A binder for this site on an acyltransferase from Methylophaga faces a mixed surface: aromatic and aliphatic side chains lie among acidic helix residues and arginine-bearing loops. It has to cover the greasy parts without stranding the charges beside them. The starting design is a 66-residue minibinder. Every structure and binding effect described here is computed, not measured.

Target sequence: MTENIPTEDNGTLLTFDSRDQAAKLALDLINKARQEICFFGPLIDPVLFDNDAAAEKLSEFARRSPRTRIRIVVNDTQKNVVNSHRLLPLAQKLTSSIDIHIAGSKHRDLRQQYMLVDGKAYLFCPVAERYQGRAEMHAPAAVREMQQDFEEIWNHSKPDINTRRLNL

Starting binder: LVDSTAAFLAVFRLLRLPAKDPEQMRQRVRDFARKYAGDPDLIAELRWLVENFGEYFGVSQEDIDQ

Structure prediction before any mutation:
């Protein structure tokens, strides 16, 4: 019998402890995305997202249909703007698909980052700058709770003014 | 690192609220360790968190052992 397509081994915990490993797992999550990608962190992570592979696949995902969404909540985008993070021009072009928000005060001092895909998959880093943590490609029970956390963060967040300006 | 959804989510919840100072975080870790002392998966996940990230929160293995 042939291998099951979603078996990056469902229920197999994946770990990472380097920038390269984290970026690879983030890219794997992006490649699996069909409906929605959610990200929470201190900033739009440059290691995970500011590279050609991630930008290409995020663009493909966002353009796939009018219903696909990328929702991002971060503490601050100042460094992303100064460093010309390549997701910013994409978000300006695809305003109906890519939303960047600034976290409300209740959620601004959190140190973690996480990414959720389609209510099923996640990447979690307890301290964003360490690039050390875990991911699961099929964990709907865990993601159900993490998604509720993201929705609370989202509902207290506001659109980011810095990334909506046309001065890029 | 433990392959348990419940253990992961317990640690995820622990990290959701910022601590105002390191002592608040240490007390939170002590309370967690006391509450879940009978669950080896939860304690193992907490130990992994503290081993790898405790310096960022001012927490050590001693806080788990109390």
């Amino acid at each position: 019998m042939t291998e099951n397509i979603p078996t990056e081994d469902n229920g197999t915990l994946l770990t990472f402890d380097s920038r390269d490993q984290a970026a690879k797992l983030a890219l794997d999550l992006i490649n699996k995305a069909r409906q929605e990608i959610c990200f929470f962190g201190p900033l739009i992570d440059p290691v995970l997202f500011d590279n050609d592979a991630a930008a290409e696949k995020l663009s493909e995902f966002a353009r796939r249909s009018p219903r696909t969404r990328i929702r991002i909540v971060v503490n601050d985008t100042q460094k992303n703007v100064v460093n010309s993070h390549r997701l910013l021009p994409l978000a300006q072009k695809l305003t109906s698909s890519i939303d960047i928000h600034i976290a409300g005060s209740k959620h601004r001092d959190l140190r973690q980052q996480y990414m959720l895909v389609d209510g099923k998959a996640y990447l979690f880093c307890p301290v964003a700058e360490r690039y050390q943590g875990r991911a699961e490609m099929h964990a709907p029970a865990a993601v159900r709770e993490m998604q509720q956390d993201f929705e609370e963060i989202w509902n207290h967040s506001k659109p980011d003014i810095n990334t909506r300006r046309l001065n890029l | 690192l433990v392959d348990s959804t419940a253990a992961f989510l317990a640690v995820f919840r622990l990290l959701r609220l910022p601590a105002k100072d390191p002592e608040q975080m240490r007390q939170r870790v002590r309370d967690f360790a006391r509450k879940y002392a009978g669950d080896p998966d939860l304690i193992a996940e907490l130990r992994w968190l503290v081993e790898n990230f405790g310096e960022y929160f001012g927490v050590s293995q001693e806080d788990i052992d109390q």

All edits are to the binder, and the starting design is the first running best.

## Trial 1: F53L

F53, in the binder's third helix, rests against target P126, V127, R130 and Q132. In this model, F53L appears to leave the binder much worse at binding. Leucine keeps the first three partners but not Q132, and binder W48 shifts from target P126 to Q132. Lost packing may matter in this background. The edit is dropped.

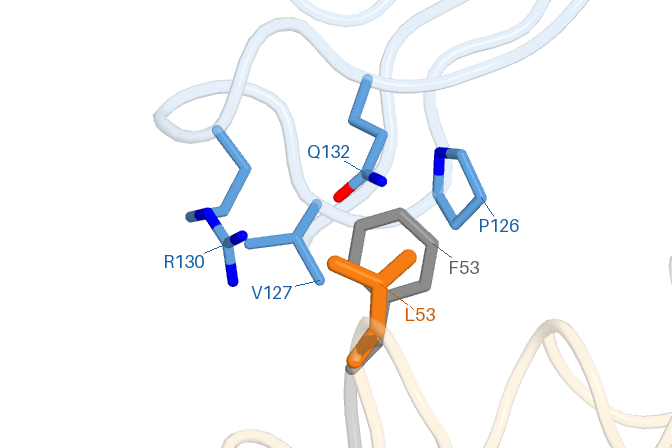
F53L beside target P126, V127, R130 and Q132, with the old side chain gray, the new orange and target residues blue. Only one of the repeated predictions is pictured each time, with dashes for its possible hydrogen bonds; some don't hold up in repeat predictions, and the text doesn't count them.

## Trial 2: L17Y/F53L

F53L returns with an edit to loop residue L17, which only grazes target L110. Against the running best, the pair likely loses on binding. Y17 also just grazes L110, and L53 again misses Q132. Tyrosine seems to soften the loss, though no new contact explains it. Neither edit is kept.

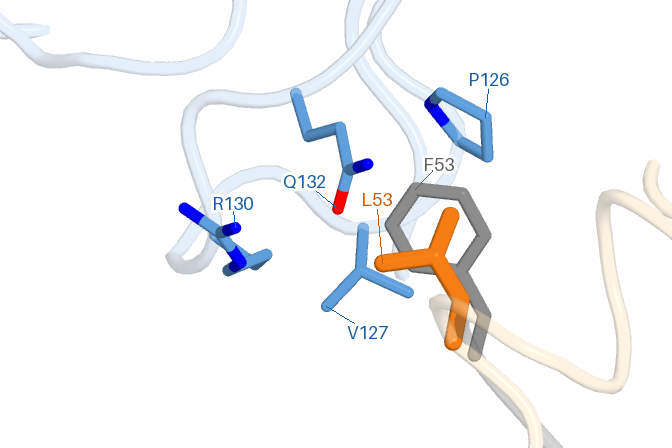
F53L with target P126, V127, R130 and Q132.

## Trial 3: L17Y/L42A/F53L/I64V

The same pair is joined by edits to L42 and I64, in helices 3 and 4, neither in steady contact with the target. Adding all four should make binding tighter in the model. The contacts look like those of trial 2, so L42A, I64V or both presumably act indirectly, perhaps through helix packing. This becomes the running best.

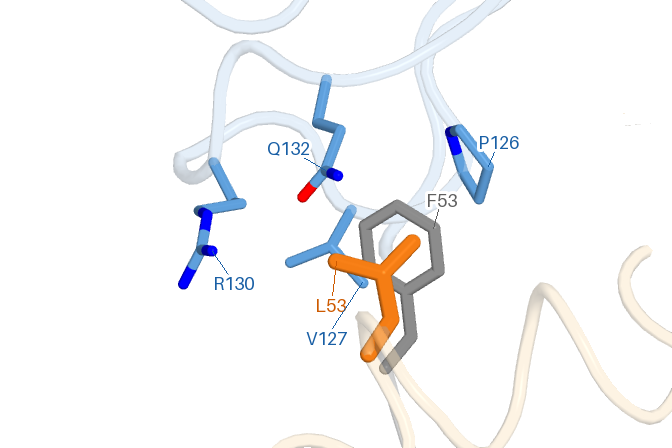
F53L in the four-edit variant, with target P126, V127, R130 and Q132.

## Trial 4: N52G

N52, in helix 3, hydrogen-bonds to target Q132 and lies against it. With N52G, predicted association is disfavored relative to the running best. Glycine cannot make the side-chain bond, and binder W48 also leaves Q132. Those losses, and perhaps a looser helix, are plausible causes. N52 stays.

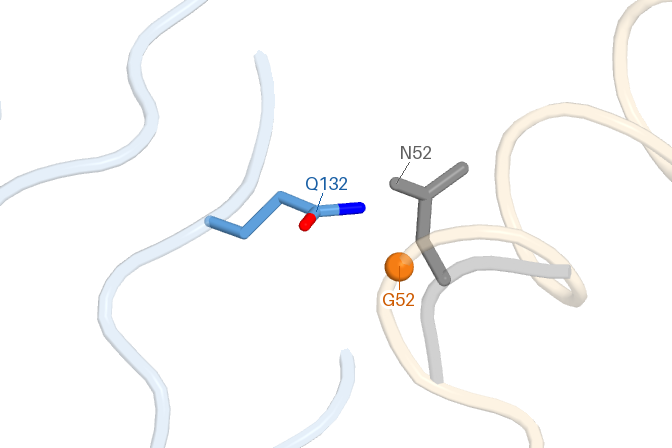
N52G next to target Q132.

## Trial 5: L1F/F12P/L49A/N52Q

N-terminal L1 touches target T15 and R134, and F12 in helix 1 sits among target Y114, F124, M146 and D149. In helix 3, L49 meets target P126 and N52 bonds to Q132. The four edits appear to leave the modelled binder far worse at binding. No reliable placement emerges. A proline that removes a ring and disrupts the helix is a natural suspect, but is not isolated. The set is discarded.

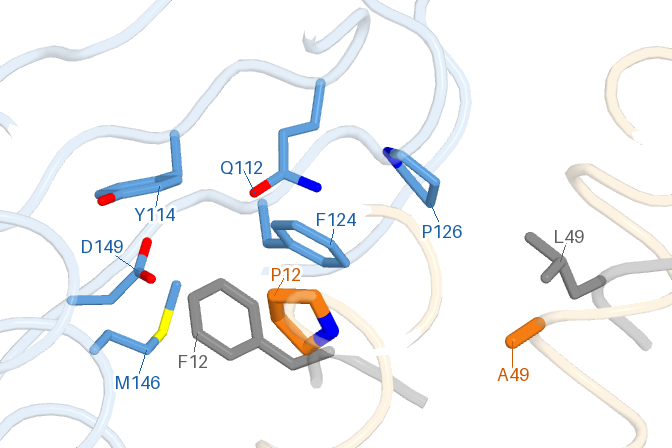
F12P and L49A, with target Y114, F124, P126, M146 and D149.

## Trial 6: F8E

F8, in helix 1, nestles against target Y122, F124, R134, A142 and M146. Against the running best, F8E likely loses on binding by a wide margin. Glutamate forms a salt bridge with R134 but gives up the other partners. An ion pair apparently cannot replace a ring in this largely hydrophobic patch. F8 stays.

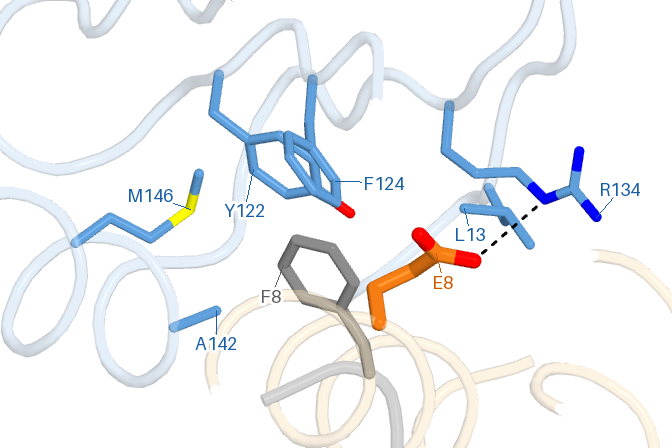
F8E among target Y122, F124, R134, A142 and M146.

## Trial 7: W48S

W48, in helix 3, leans on target Q132. Adding W48S is predicted to weaken binding. Serine makes no lasting contact, and binder L1 slips off target T15 and R134. The broad indole probably covers surface that serine cannot reach. W48 stays.

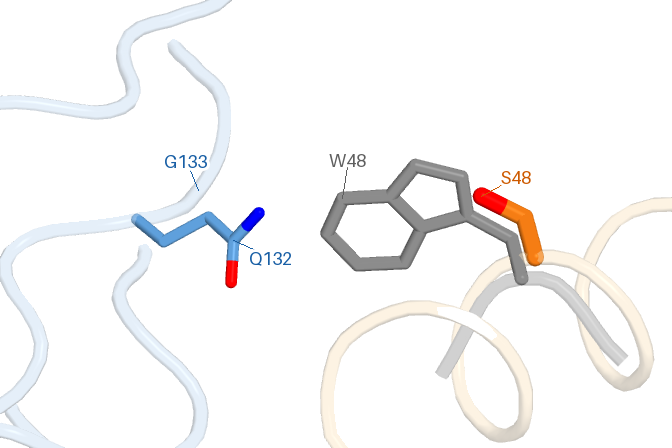
W48S near target Q132 and G133.

## Trial 8: D3N/L49I/E55D/F57M

D3, in the N-terminal loop, touches target L13 and lies near the like charge of E136. In helix 3, L49 contacts target P126, E55 brushes R130 and F57 meets V127. For this variant, computed association is strongly disfavored. N3 removes the like-charge pairing, I49 keeps P126 and D55 bridges to R130, but M57 loses steady contact and binder W48 and N52 leave target Q132. The losses seem to outweigh the electrostatic gains, with no single edit accountable. None is kept.

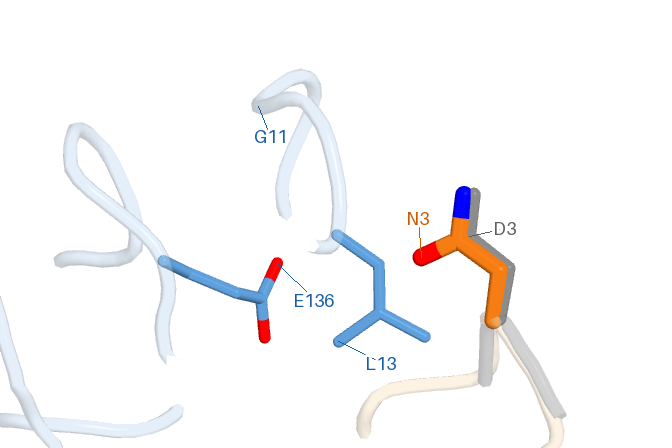
D3N near target G11, L13 and E136.

## Trial 9: Q61M

Q61, in helix 4, has no steady target partner. In this model, Q61M appears to leave the binder better at binding. Methionine has no partner either, so contacts do not explain the gain; it may steady the binder's fold. Q61M joins the running best.

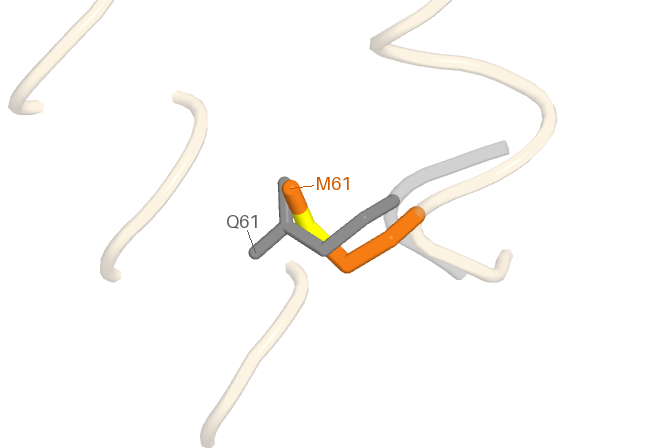
Q61M, with no target residue close enough to draw.

## Trial 10: L15F

L15, in helix 1, lies against target F124, and its backbone hydrogen-bonds to target Q112. Against the running best, L15F likely loses heavily on binding. Phenylalanine gives up both interactions, only skimming Q112, and N-terminal contacts shift. The ring is probably too bulky for this space. L15 stays.

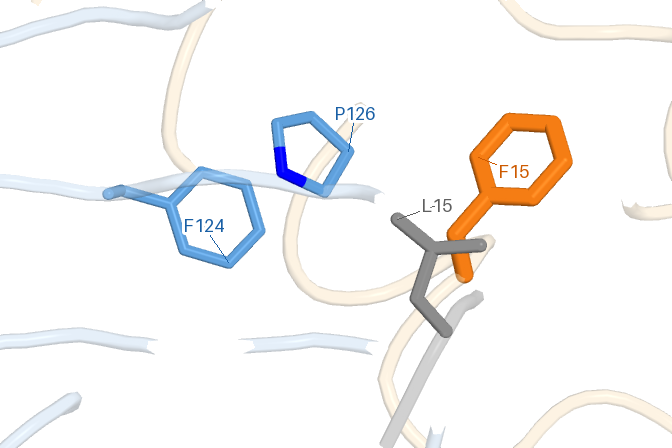
L15F beside target F124 and P126.

## Trial 11: Q24E

Q24, in helix 2, makes no lasting contact with the target. Adding Q24E should make essentially no difference to predicted binding. The new charge finds no target partner, which may be why. The running best is unchanged.

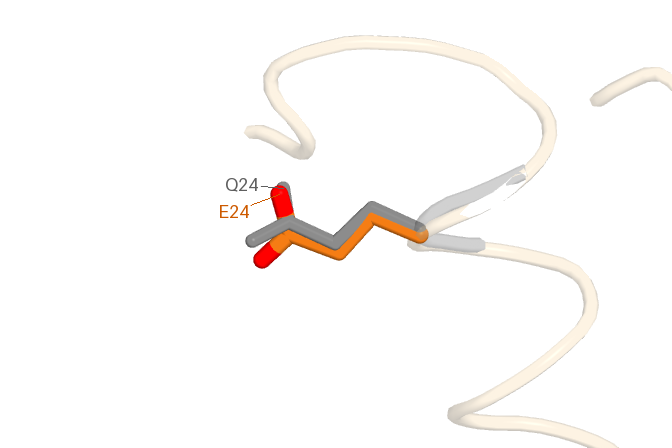
Q24E, with no target residue within drawing range.

## Trial 12: S60T

S60 sits in the loop before helix 4, without a steady target contact. With S60T, modelled association is on par with the running best. Threonine adds only a methyl and does not engage the target either. The edit is not adopted.

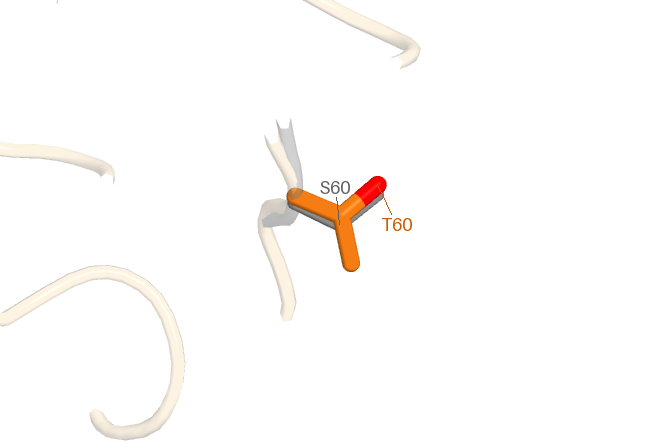
S60T, with no target residue near enough to show.

## Trial 13: Y17R

Loop residue Y17 now rests on target K106. In this model, Y17R appears to leave the binder no better or worse at binding. Arginine leaves K106 and only brushes target L110, suggesting that the tyrosine contact contributes little. Y17 remains.

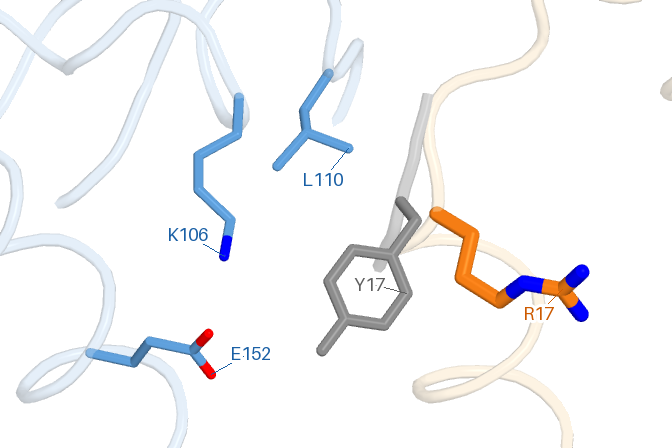
Y17R near target K106, L110 and E152.

## Trial 14: R13F/R16I/E45L/N52H

In helix 1, R13 forms a salt bridge with target E145, and R16 with target D149 and E152. In helix 3, E45 pairs with target R134 and N52 bonds to Q132. Against the running best, this set likely loses badly on binding. The binder can no longer be placed with confidence. Swapping charged residues for hydrophobic ones plausibly strands the target's charges, though the edits cannot be separated. All are dropped.

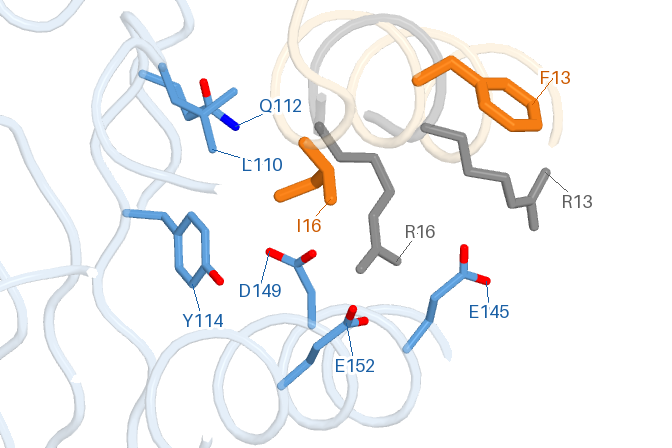
R16I and R13F, laid onto the earlier design's pose, with target Y114, E145, D149 and E152.

## Trial 15: F57T

F57, at the end of helix 3, lies against target R111 and V127. Adding F57T is expected to make binding much weaker. Threonine hardly reaches R111 and loses V127. Since methionine also lost contact in trial 8, a flat ring seems best suited to covering the valine and arginine. F57 stays.

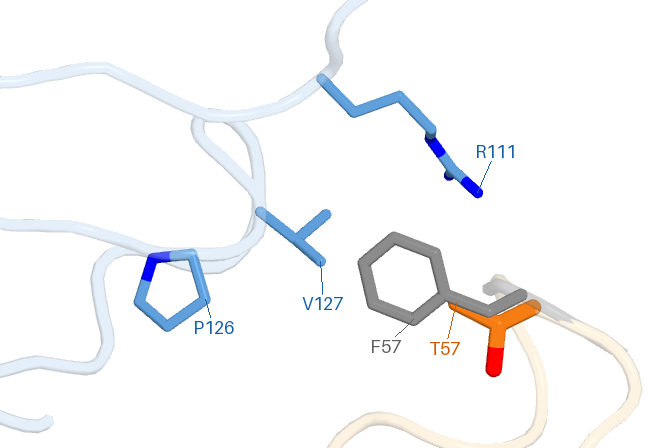
F57T with target R111, P126 and V127.

## Trial 16: D3Y/R13Y

Binder D3 touches target L13 near E136, and binder R13 pairs with target E145. With D3Y/R13Y, predicted association is disfavored relative to the running best. Y3 keeps L13 and sheds the charge, while Y13 offers E145 only a hydrogen bond. Losing the salt bridge may be the cost, but neither edit is tested alone. Neither is kept.

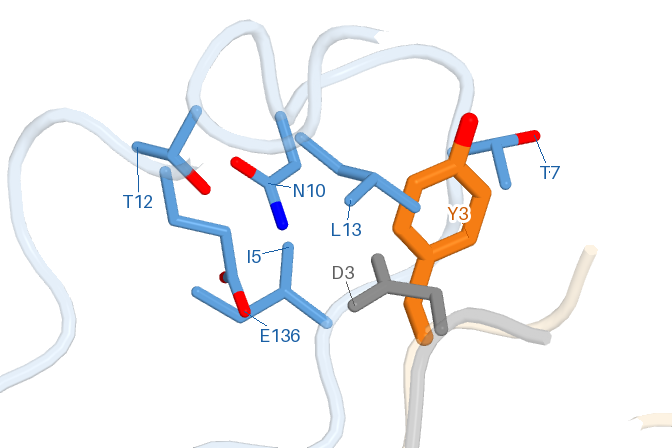
D3Y near target T12, L13 and E136.

## Trial 17: Y17L/L53F

These edits restore two starting residues. Binder Y17 touches target K106, and L53 contacts target P126, V127 and R130. The modelled binder appears no better or worse at binding. F53 regains Q132, binder W48 returns to P126 and L17 grazes L110. Set beside trial 1, this suggests that the ring's value depends on the surrounding sequence. The running best stands.

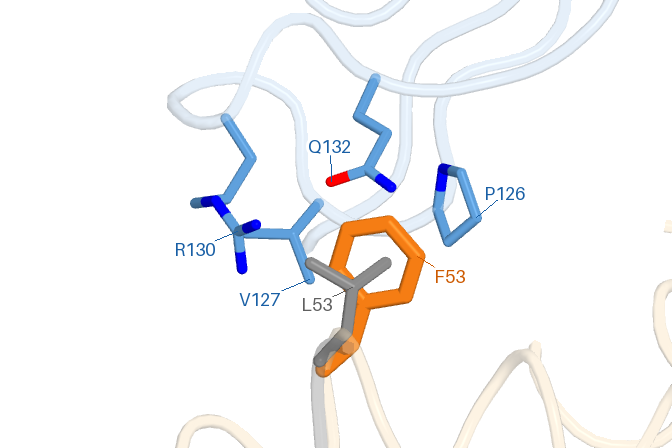
L53F with target P126, V127, R130 and Q132.

## Trial 18: D3P/Q24E

D3 lies on target L13, close to E136, while Q24 has no steady target contact. Against the running best, D3P/Q24E likely wins on binding. P3 touches both L13 and R134, binder V2 reaches L13, and binder T5 hydrogen-bonds to E136, although T5 and F8 leave target A142. Q24E alone was a tie, so D3P probably drives the gain, perhaps by removing repulsion and stiffening the loop. Both edits are kept.

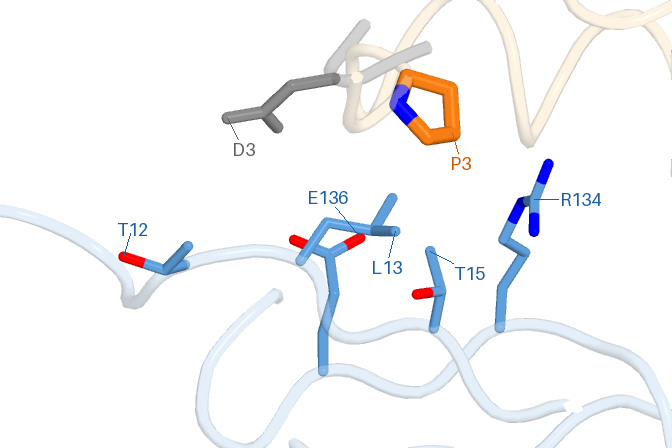
D3P with target T12, L13, T15, R134 and E136.

## What this target wants

The best design overall carries D3P/L17Y/Q24E/L42A/F53L/Q61M/I64V. It is predicted to bind far better than the start, with a confidently modelled interface.

Final binder: LVPSTAAFLAVFRLLRYPAKDPEEMRQRVRDFARKYAGDPDAIAELRWLVENLGEYFGVSMEDVDQ

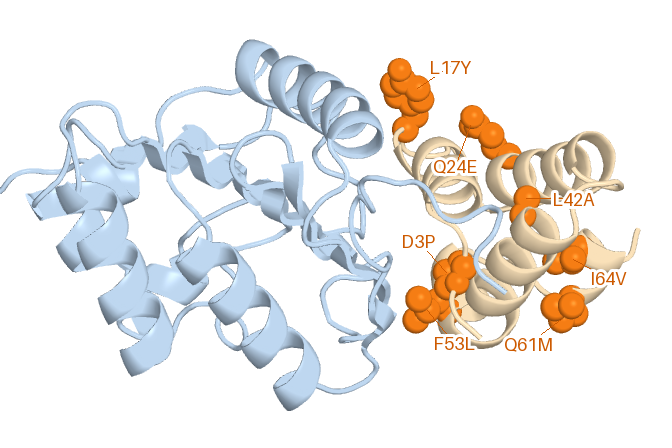
The final complex, target pale blue and binder pale orange, with side chains that differ from the start as orange spheres.

The predictions favor a hydrophobic face on binder helix 1: F8 against target Y122, F124 and M146, and leucine rather than phenylalanine at 15. F12 covers target Y114, F124 and M146, though it was changed only in combination. On helix 3, they favor a large ring at 48, a hydrogen-bonding side chain at 52 for target Q132, and phenylalanine at 57 against target R111 and V127. Position 53 can be leucine or phenylalanine, depending on context. Binder L49 and Y56 also contact this loop, but neither was tested alone.

Around this core, the predictions favor keeping binder R13 and R16 opposite the target's acidic helix and E45 opposite target R134, on evidence from combined edits. Proline appears to suit position 3. Positions 17, 24 and 60 tolerate the changes tried, while edits away from the interface, at 61 and at 42 and 64 together, can help. The changes to avoid are a charge at 8, extra bulk at 15, small side chains at 48, 52 or 57, and probably proline within helix 1 or wholesale removal of the salt bridges.